Engineering an antibody Fv against a bacterial DUF3850 domain-containing protein

The target sequence was: MRQHHDLKSIPDHFQPSTEGRKTFEIRKDDRNFQVGDTVTLHEYCYDYYTGRQVSGRISYIDRFAQQEGYVVFALEWIGMWIVQ

The starting antibody was: VH: EVQLVESGAEVKKPGASVKVSCKASGYITSDNVIHWVRQAPGQRLEWMGWIDDEDGKTKYSQKFQDRVTITRDTSASTAYMELSSLRSEDTAIYYCARYVFGVKKIGGRRIPEQVVYWGQGTLVTVSS VL: QSALTQPASVSGSPGQSITISCTGTSSDGVKFYAVSWFQQHPGKAPKLMLYDDSKRASGVSSRFSGSKSGNTASLTISGLQAEDEADYYCSSSDNNYYYVFGGGTKLTVL

This is the structural model for those sequences.
Amino acid sequence: MRQHHDLKSIPDHFQPSTEGRKTFEIRKDDRNFQVGDTVTLHEYCYDYYTGRQVSGRISYIDRFAQQEGYVVFALEWIGMWIVQ
Amino acid sequence: EVQLVESGAEVKKPGASVKVSCKASGYITSDNVIHWVRQAPGQRLEWMGWIDDEDGKTKYSQKFQDRVTITRDTSASTAYMELSSLRSEDTAIYYCARYVFGVKKIGGRRIPEQVVYWGQGTLVTVSS
Amino acid sequence: QSALTQPASVSGSPGQSITISCTGTSSDGVKFYAVSWFQQHPGKAPKLMLYDDSKRASGVSSRFSGSKSGNTASLTISGLQAEDEADYYCSSSDNNYYYVFGGGTKLTVL
């Protein structure tokens, strides 16, 4: 079953994603990420959200050369929004 | 519901170190930031630092940066604060606070929501 | 450099409204910070009341409201009740992600 994940992203990581330069995430796999899942990144500044969001679909997952429990997954970006 | 349980009260001599633990009960993701805050008797809240549970990055208050170390074990849902070179003025209640990410789905929008869980506080007494 | 200034105390009678101010100073013109408010009863851990200037935390009475204008945030408590007697702290972060609490305000319900 396809799942959706809402993740926080600090500004330094979020900005390149909005620009299409960053198309991957390195995360603790505490949610069982799967290819075909959808992801929304929420820009977060350690104590608040800016309201900027970017969404994509996981197209590939790899654990090679990662610390235990971490994955890297690739994202195909769908779009960006601002919410209040 | 998530509860934060801190380690028990401690009595220390000047010059020693203390390490306070903060364990979350219930499931949480690594998408949170743990703050450490202390309060001397009758005094204001005083921020000591935070750690991002996801990647282990820290920020320390300039007042404490030479003596505080904040760490976490994400697999154990536990954060730690260690304060070294203790002085009598370090006598305080030490709190952990987890700033946890939440989202409400309203129509087609995903609205972020801030949740903060607090530990019960750990009294550290520094006396000769 | 950020500092948050609160009055040391405020008081009100049951049923009235009171407002607690929290004034920040930014020396470098950085982006505006989201202000949170915490309530603390004696001997207990703080509790989040408001975040993002005006959003109520889950389970918080609509008697609690917040606003921000310029560099001053305000917490307003309407329909004041005896259990509202507590210390109230505002908090925010600066442009370097250092966090800060205001000095706290003791609310007395007379």
């Amino acid at each position: 079953m396809r799942q959706h994940h809402d993740l926080k992203s600090i500004p330094d990581h979020f900005q390149p994603s909005t620009e299409g330069r960053k198309t991957f995430e390195i995360r603790k796999d505490d949610r069982n990420f799967q290819v075909g899942d959808t992801v929304t990144l929420h820009e977060y500044c350690y104590d608040y959200y800016t309201g900027r969001q970017v969404s994509g679909r996981i197209s590939y997952i790899d654990r090679f050369a990662q610390q235990e429990g971490y994955v890297v997954f690739a994202l195909e970006w769908i779009g960006m929004w601002i919410v209040q | 519901e998530v509860q934060l349980v801190e380690s028990g009260a401690e009595v220390k001599k000047p010059g020693a170190s203390v390490k306070v633990s903060c364990k979350a009960s219930g499931y949480i993701t690594s998408d949170n930031v743990i703050h450490w805050v202390r309060q001397a008797p009758g005094q204001r809240l005083e921020w000591m630092g935070w750690i991002d549970d996801e990647d282990g990055k820290t920020k320390y208050s300039q007042k404490f940066q030479d003596r505080v170390t904040i760490t976490r074990d994400t697999s154990a849902s536990t954060a730690y604060m260690e304060l070294s070179s203790l002085r009598s003025e370090d006598t305080a209640i030490y709190y952990c606070a987890r700033y946890v990410f939440g989202v409400k789905k309203i129509g087609g929008r995903r609205i972020p929501e801030q949740v903060v869980y607090w530990g019960q506080g750990t009294l550290v007494t520094v006396s000769s | 450099q950020s500092a948050l200034t609160q009055p040391a105390s405020v008081s009100g009678s049951p049923g009235q409204s009171i407002t607690i101010s929290c004034t920040g100073t930014s020396s470098d013109g950085v982006k505006f910070y989201a202000v949170s408010w915490f309530q603390q009863h004696p001997g207990k851990a703080p509790k989040l009341m408001l975040y993002d200037d005006s959003k109520r935390a889950s389970g918080v009475s609509s008697r609690f409201s917040g606003s921000k204008s310029g560099n001053t945030a305000s917490l307003t408590i309407s329909g004041l009740q005896a259990e509202d007697e507590a210390d109230y702290y505002c908090s925010s972060s600066d442009n370097n992600y250092y966090y800060v609490f205001g000095g706290g305000t003791k609310l007395t319900v007379l």

Residues are numbered sequentially along each chain, not by an antibody scheme. Antibody residues are marked HC (heavy chain) or LC (light chain), and unmarked residues belong to the target. The site included strand residues H4, D6, K8, R27 and H42, loop residues D30, R31 and V83, and a tyrosine-rich loop from Y44 to T50. All structures and binding effects here came from calculation rather than experiment. Each round was compared with the parent, the best design up to that point.

Round 1 replaced I with T at HC position 106, a CDR-H3 residue with no lasting target contact. Predicted affinity was essentially unchanged. Threonine made no steady contact either, which probably explained the indifference, and the parent was kept.

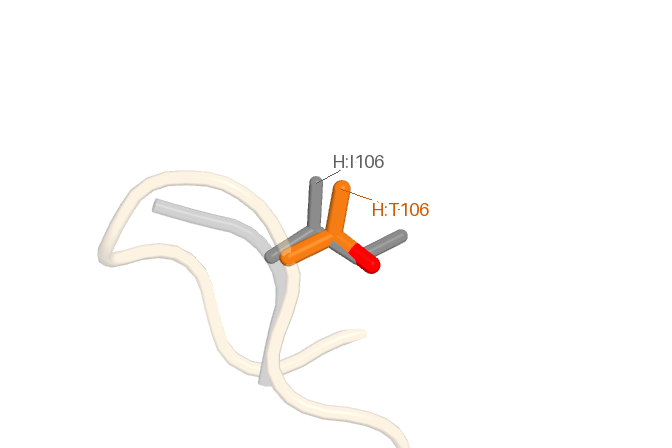
I to T at HC 106, with the old side chain gray and the new one orange; target residues, blue in the close-ups, are too distant to appear here. The close-ups each come from a single predicted structure, whose polar contacts are dashed; the text follows the consensus of the predictions, so the two can differ.

Round 2 replaced A with R at LC position 34 in CDR-L1, where alanine rested against Y48. The variant was predicted to bind about as well as the parent and was set aside. Arginine packed against D47 and Y48 and formed a salt bridge with D47, to no net benefit, perhaps because pairing charges also costs them favorable contact with water.

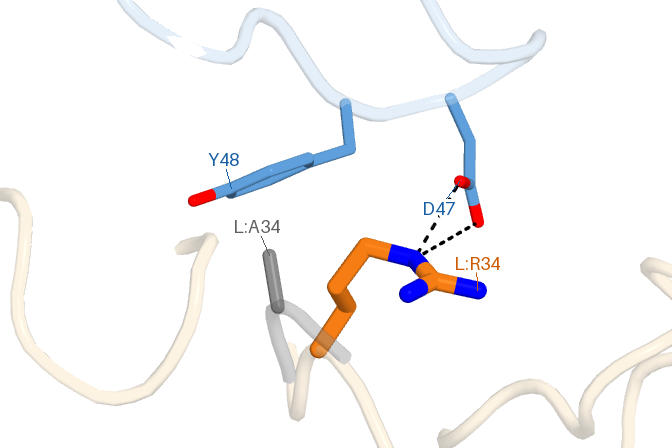
A to R at LC 34, with target D47 and Y48.

Round 3 changed Q to L at HC position 114 in CDR-H3, where glutamine hydrogen-bonded to Y44. The result was a predicted loss, and the parent stayed. Leucine, whose side chain cannot form hydrogen bonds, found no steady partner, suggesting that the polar amide mattered.

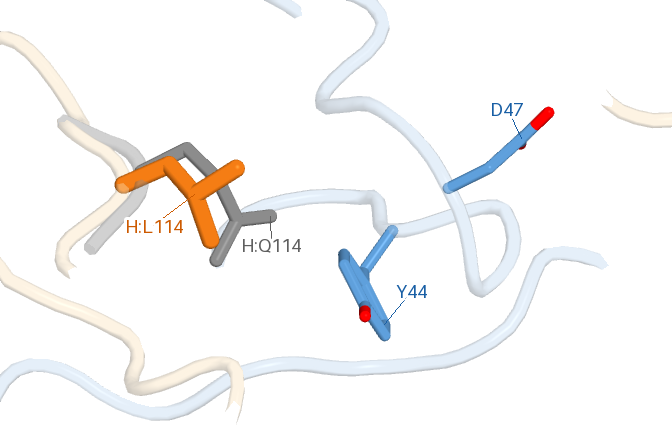
Q to L at HC 114, with target Y44 and D47.

In round 4, E became W at HC position 54 in CDR-H2. The glutamate's backbone had hydrogen-bonded to Y70. This replacement was predicted to impair binding and was discarded. The antibody took a different pose, with tryptophan against V35, G36, R57 and S59 and hydrogen-bonded to E76. The bulky ring may have fitted poorly at the original site.

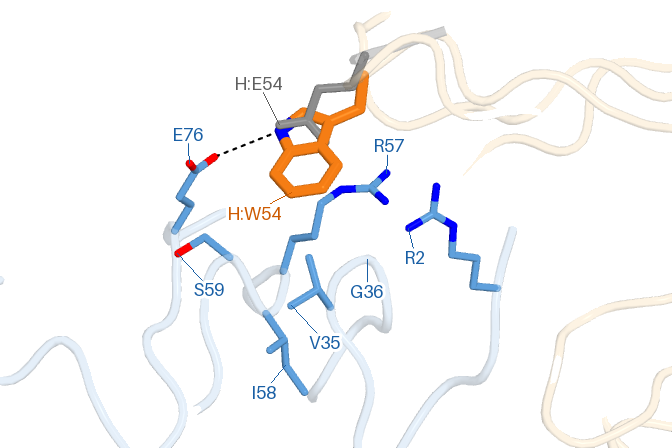
E to W at HC 54, with the old binder laid onto the new pose near target V35, G36, R57, S59 and E76.

Round 5 replaced D with W at HC position 52 in CDR-H2, where aspartate formed a salt bridge with K8. Predicted affinity rose, and the variant became the parent. Tryptophan lay against K8, I10, Y44 and Y46, while HC V33 gained contact with Y44. Lysine has a long hydrocarbon stem, and covering it and its nonpolar and aromatic neighbors was apparently worth more than pairing with its charge.

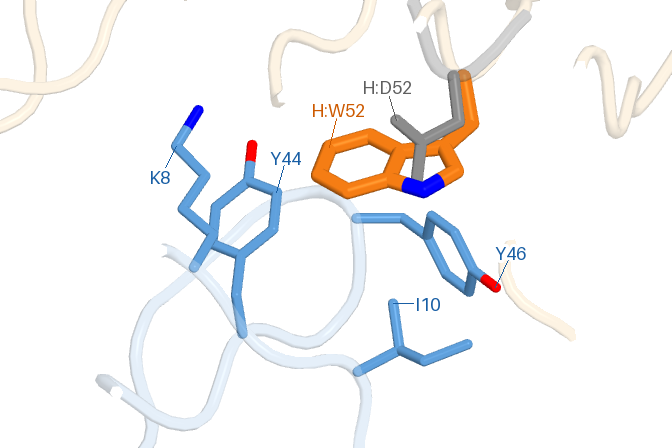
D to W at HC 52, with target K8, I10, Y44 and Y46.

Round 6 changed R to Y at HC position 110 in CDR-H3. Arginine packed against and hydrogen-bonded to H4, formed a salt bridge with D6, and bonded through its backbone to Q53. A large predicted loss followed, so the parent was retained. Tyrosine touched H4 and D6 and kept the backbone bond, but lost the salt bridge and the bond to H4. Packing alone seemed a poor substitute for those polar interactions.

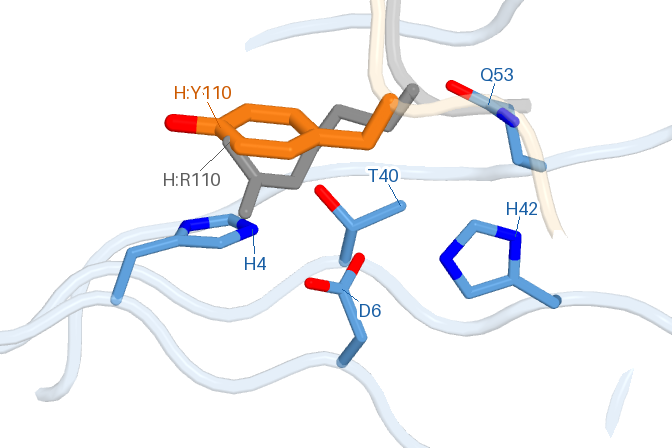
R to Y at HC 110, with target H4, D6, T40, H42 and Q53.

Round 7 combined three HC replacements: W to Y at position 50, W to I at 52, and F to L at 101. HC W50 had touched Y46, HC W52 had covered K8, I10, Y44 and Y46, and HC F101 in CDR-H3 had sat among D6, L7, K8, H42 and Y49. Predicted affinity held about level, and the parent stayed. HC Y50 and HC L101 kept their predecessors' partners, whereas HC I52 reached only Y46. These positions seemed to tolerate smaller, largely nonpolar side chains, although opposing effects could have canceled.

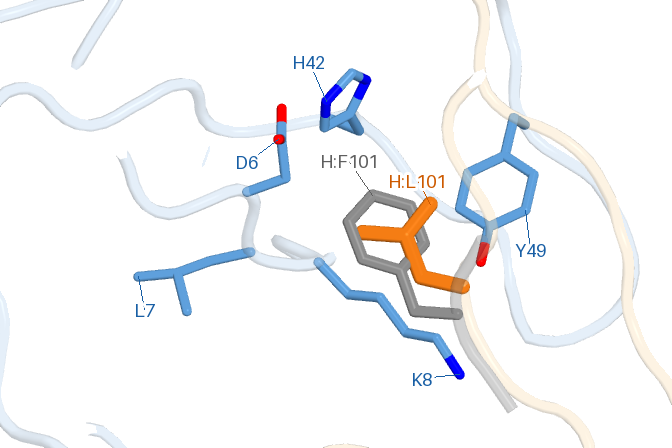
F to L at HC 101, with target D6, L7, K8, H42 and Y49.

In round 8, I became S at HC position 111, a CDR-H3 residue lying against V83. The variant was predicted to bind much more weakly and was dropped. Serine only grazed V83, and HC F101 lost contact with L7. The small polar side chain probably could not replace the hydrophobic fit of isoleucine against valine.

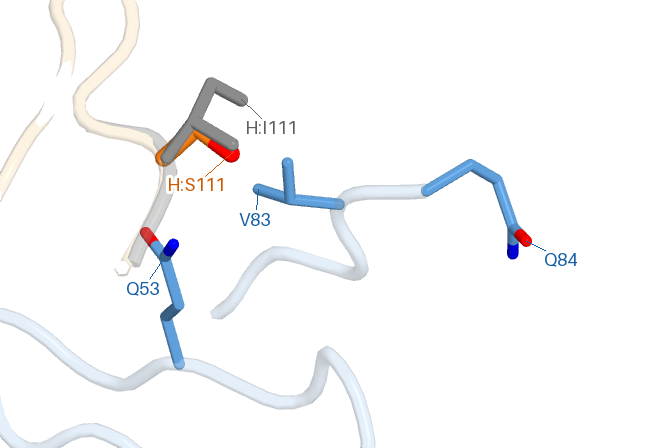
I to S at HC 111, with target Q53, V83 and Q84.

Round 9 replaced E with L at HC position 54. In this parent, glutamate lay against R27 and formed a salt bridge with it. The replacement was predicted to improve binding and was carried forward. Leucine still packed against R27, HC H35 gained a hydrogen bond to the Y46 backbone, and HC K57 paired with D12, though HC W52 left Y44 and Y46. A moderately sized nonpolar group may have suited the arginine's stem without the disruption seen with tryptophan, but the rearranged contacts could also have contributed.

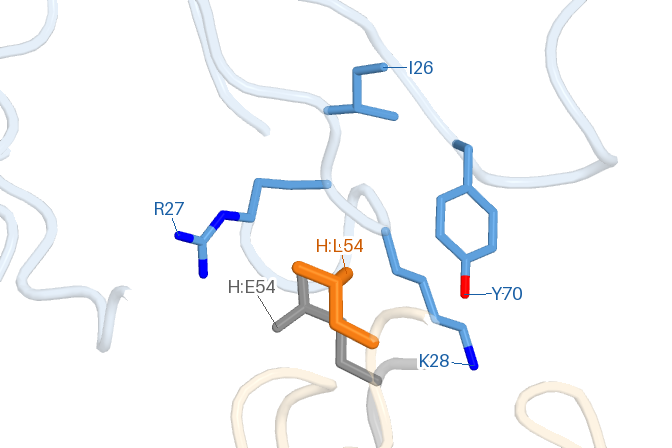
E to L at HC 54, with target I26, R27, K28 and Y70.

Round 10 changed Q to R at HC position 114. Glutamine now packed against Y44 and hydrogen-bonded to both Y44 and the D47 backbone. Predicted affinity fell sharply, and the parent was kept. Arginine formed a salt bridge with D47, but the pose shifted and CDR-H1 lost contacts with K28 and D30. The longer side chain apparently could not reproduce the amide's bonding geometry.

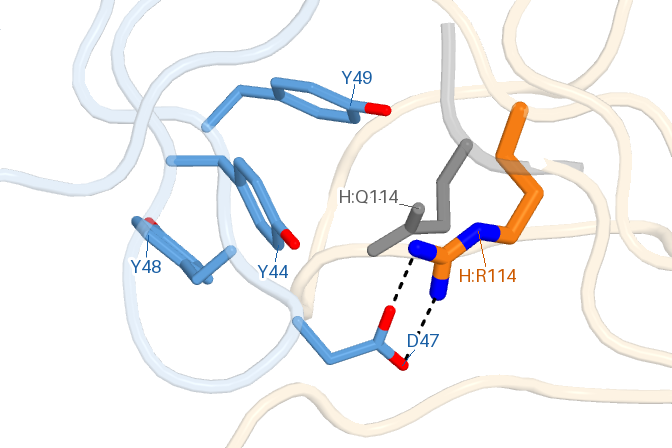
Q to R at HC 114, with target Y44, D47, Y48 and Y49.

Round 11 replaced F with W at HC position 101, where phenylalanine nestled among D6, K8, H42 and Y49. This gave a large predicted loss and was not retained. No reliable pose emerged, so the new contacts were unknown. Since leucine had been accommodated in round 7, the space may simply have been too small for tryptophan.

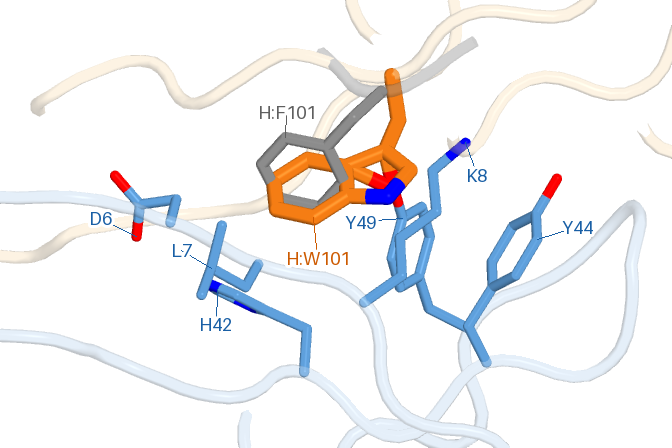
F to W at HC 101, with target D6, L7, K8, H42, Y44 and Y49.

In round 12, R became G at HC position 109 in CDR-H3, where arginine only brushed V83. Predicted affinity was far lower, and the parent stood. Glycine made no lasting contact, and HC Q114 lost its bond to Y44. So faint an original contact hardly explained the result; glycine may have loosened the loop carrying HC R110 and HC I111.

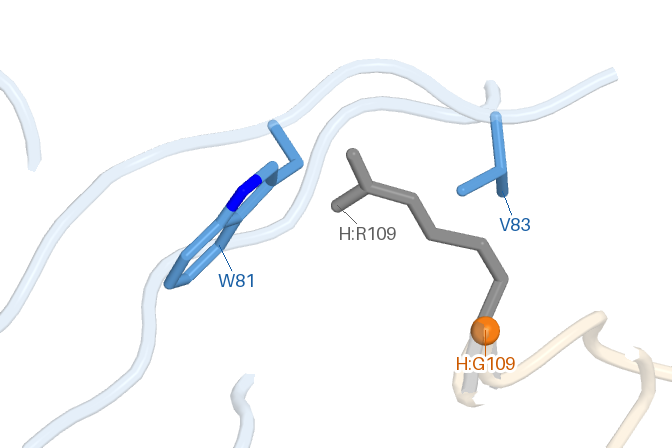
R to G at HC 109, with target W81 and V83.

Round 13 changed V to T at HC position 115, a CDR-H3 residue without steady target contact. The variant was predicted to bind more weakly and was set aside. Threonine also stayed clear of the target. Elsewhere, the HC H35 and HC K57 interactions from round 9 disappeared while others formed, so the contacts offered no clear explanation.

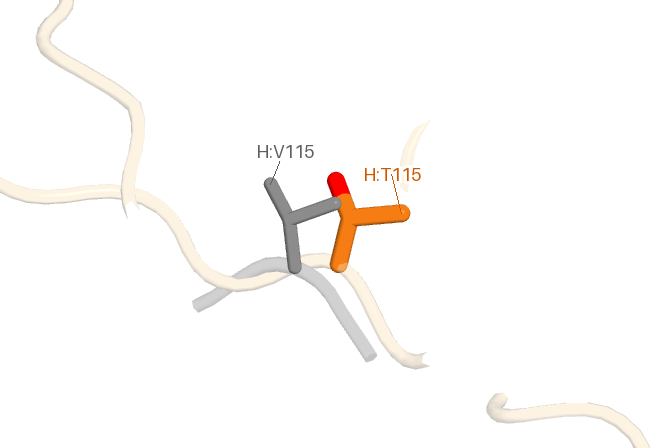
V to T at HC 115, with no target residue close enough to be drawn.

Round 14 made three HC replacements: T to W at position 29 and D to N at 31, both in CDR-H1, and E to F at 113 in CDR-H3. HC T29 had touched D30 and R31, and HC E113 had grazed Y49. HC D31 had packed against K8, hydrogen-bonded to its backbone and formed a salt bridge with R31. Together they were predicted to impair binding severely, and none was kept. The complex could not be modeled reliably. Added bulk or lost charge could have been responsible, but no single replacement could be blamed.

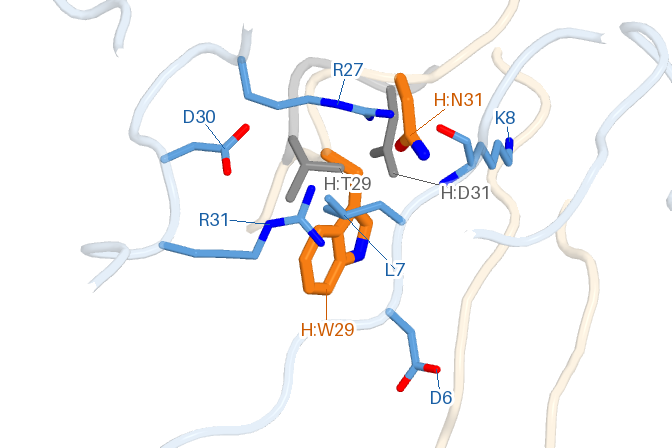
D to N at HC 31 and T to W at HC 29, laid onto the parent's pose near target D6, L7, K8, R27, D30 and R31.

Round 15 replaced Q with L at HC position 114, this time in a parent whose glutamine bonded to both Y44 and the D47 backbone. The predicted loss was large, and the parent stayed. Leucine made only glancing contact with D47, and the HC H35 and HC K57 interactions were lost too. The penalty may have exceeded that of round 3 because the amide now had more bonding to give up.

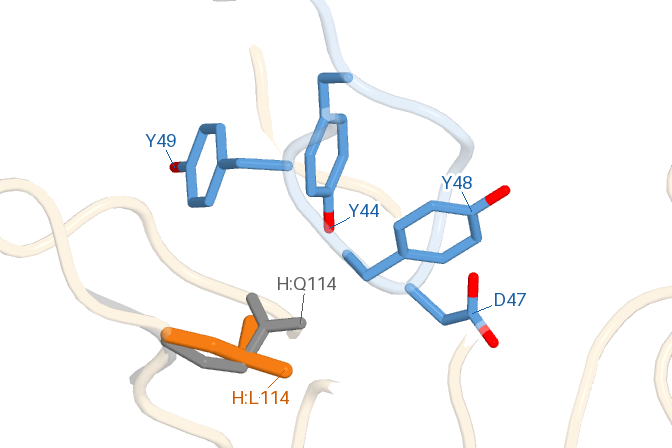
Q to L at HC 114, with target Y44, D47, Y48 and Y49.

Round 16 made three LC replacements: A to R at position 34 and V to F at 35 in CDR-L1, and Y to K at 99 in CDR-L3. LC A34 had touched Y48, LC V35 had no steady partner, and LC Y99 had lain against D47. The combination brought a predicted gain and became the parent. LC R34 packed against Y48 and hydrogen-bonded to the backbone of Y49 and T50, LC K99 formed a salt bridge with D47, and LC F35 made no lasting contact. Better polar pairing with this loop was a plausible cause, but the credit could not be divided; LC R34 alone had been neutral in an earlier parent.

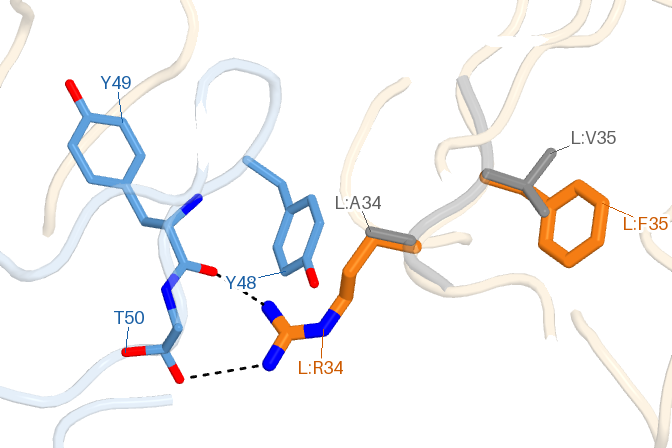
A to R at LC 34 and V to F at LC 35, with target Y48, Y49 and T50.

Round 17 changed D to W at HC position 31, V to D at HC 100 and P to Y at HC 112, the latter two in CDR-H3. HC D31 had engaged K8 and R31, HC V100 had brushed K8 and Y49, and HC P112 had packed against H42 and Y49. Predicted affinity fell steeply, and the parent was retained. HC W31 contacted K8 and Y44, HC D100 had no steady partner, and HC Y112 added a hydrogen bond to H42. However, the pose shifted and CDR-H1 lost contacts with D30 and R31, which probably outweighed the additions.

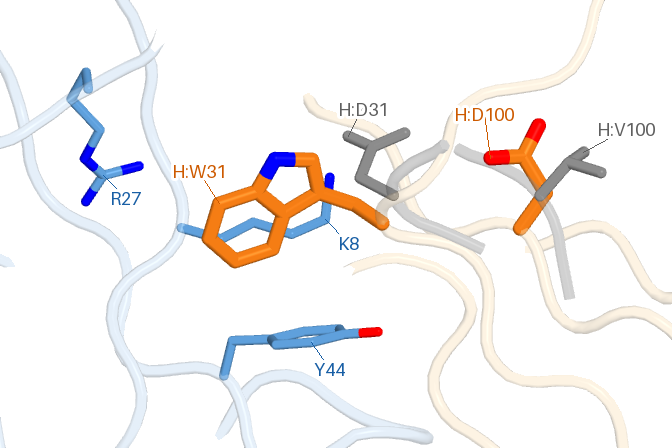
D to W at HC 31 and V to D at HC 100, with the old binder laid onto the new pose near target K8, R27 and Y44.

Round 18 combined D to F at HC position 31, W to F at HC 50 and R to W at HC 109. HC D31 had engaged K8 and R31, HC W50 had touched Y46, and HC R109 had no steady contact. The variant was predicted to bind far more weakly and was discarded. It gave no dependable pose. Every variant lacking HC D31 had fared badly, hinting that its salt bridge mattered, though it was never replaced alone.

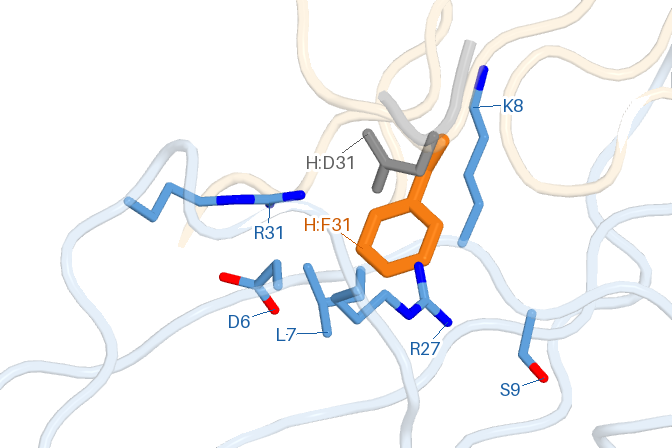
D to F at HC 31, laid onto the parent's pose near target D6, L7, K8, S9, R27 and R31.

The best design was that of round 16, carrying HC W52, HC L54, LC R34, LC F35 and LC K99. It was predicted to bind much more tightly than the starting antibody, with a confidently modeled interface.

Its sequence was: VH: EVQLVESGAEVKKPGASVKVSCKASGYITSDNVIHWVRQAPGQRLEWMGWIWDLDGKTKYSQKFQDRVTITRDTSASTAYMELSSLRSEDTAIYYCARYVFGVKKIGGRRIPEQVVYWGQGTLVTVSS VL: QSALTQPASVSGSPGQSITISCTGTSSDGVKFYRFSWFQQHPGKAPKLMLYDDSKRASGVSSRFSGSKSGNTASLTISGLQAEDEADYYCSSSDNNYYKVFGGGTKLTVL

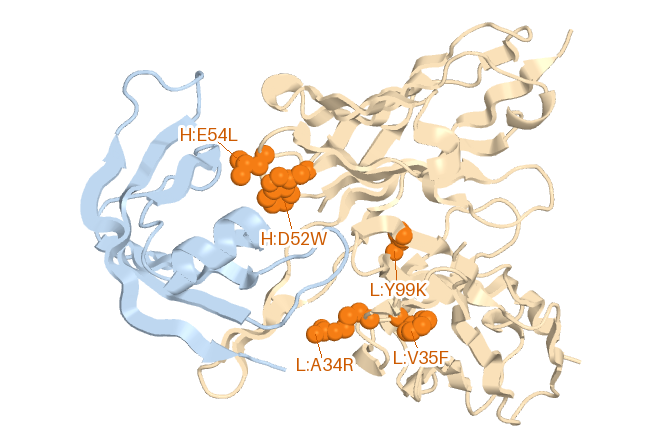
The final complex, with the target pale blue, the antibody pale orange and side chains that differ from the start as orange spheres.

For this target, the predictions favored an interface carried largely by CDR-H3: arginine at HC 110 for H4 and D6, a hydrophobic side chain at HC 111 for V83, glutamine at HC 114 for Y44 and the D47 backbone, and a nonpolar group no larger than phenylalanine at HC 101. In CDR-H2 they favored nonpolar packing over salt bridges, with tryptophan at HC 52 against K8 and I10 and leucine at HC 54 against R27. Combined replacements gave more tentative support to aspartate at HC 31 opposite R31, and to basic residues at LC 34 and LC 99 along the D47 to T50 loop. The predictions argued against tryptophan at HC 54 or HC 101, glycine at HC 109, threonine at HC 115, and new contacts that came at the cost of CDR-H1's hold on D30 and R31.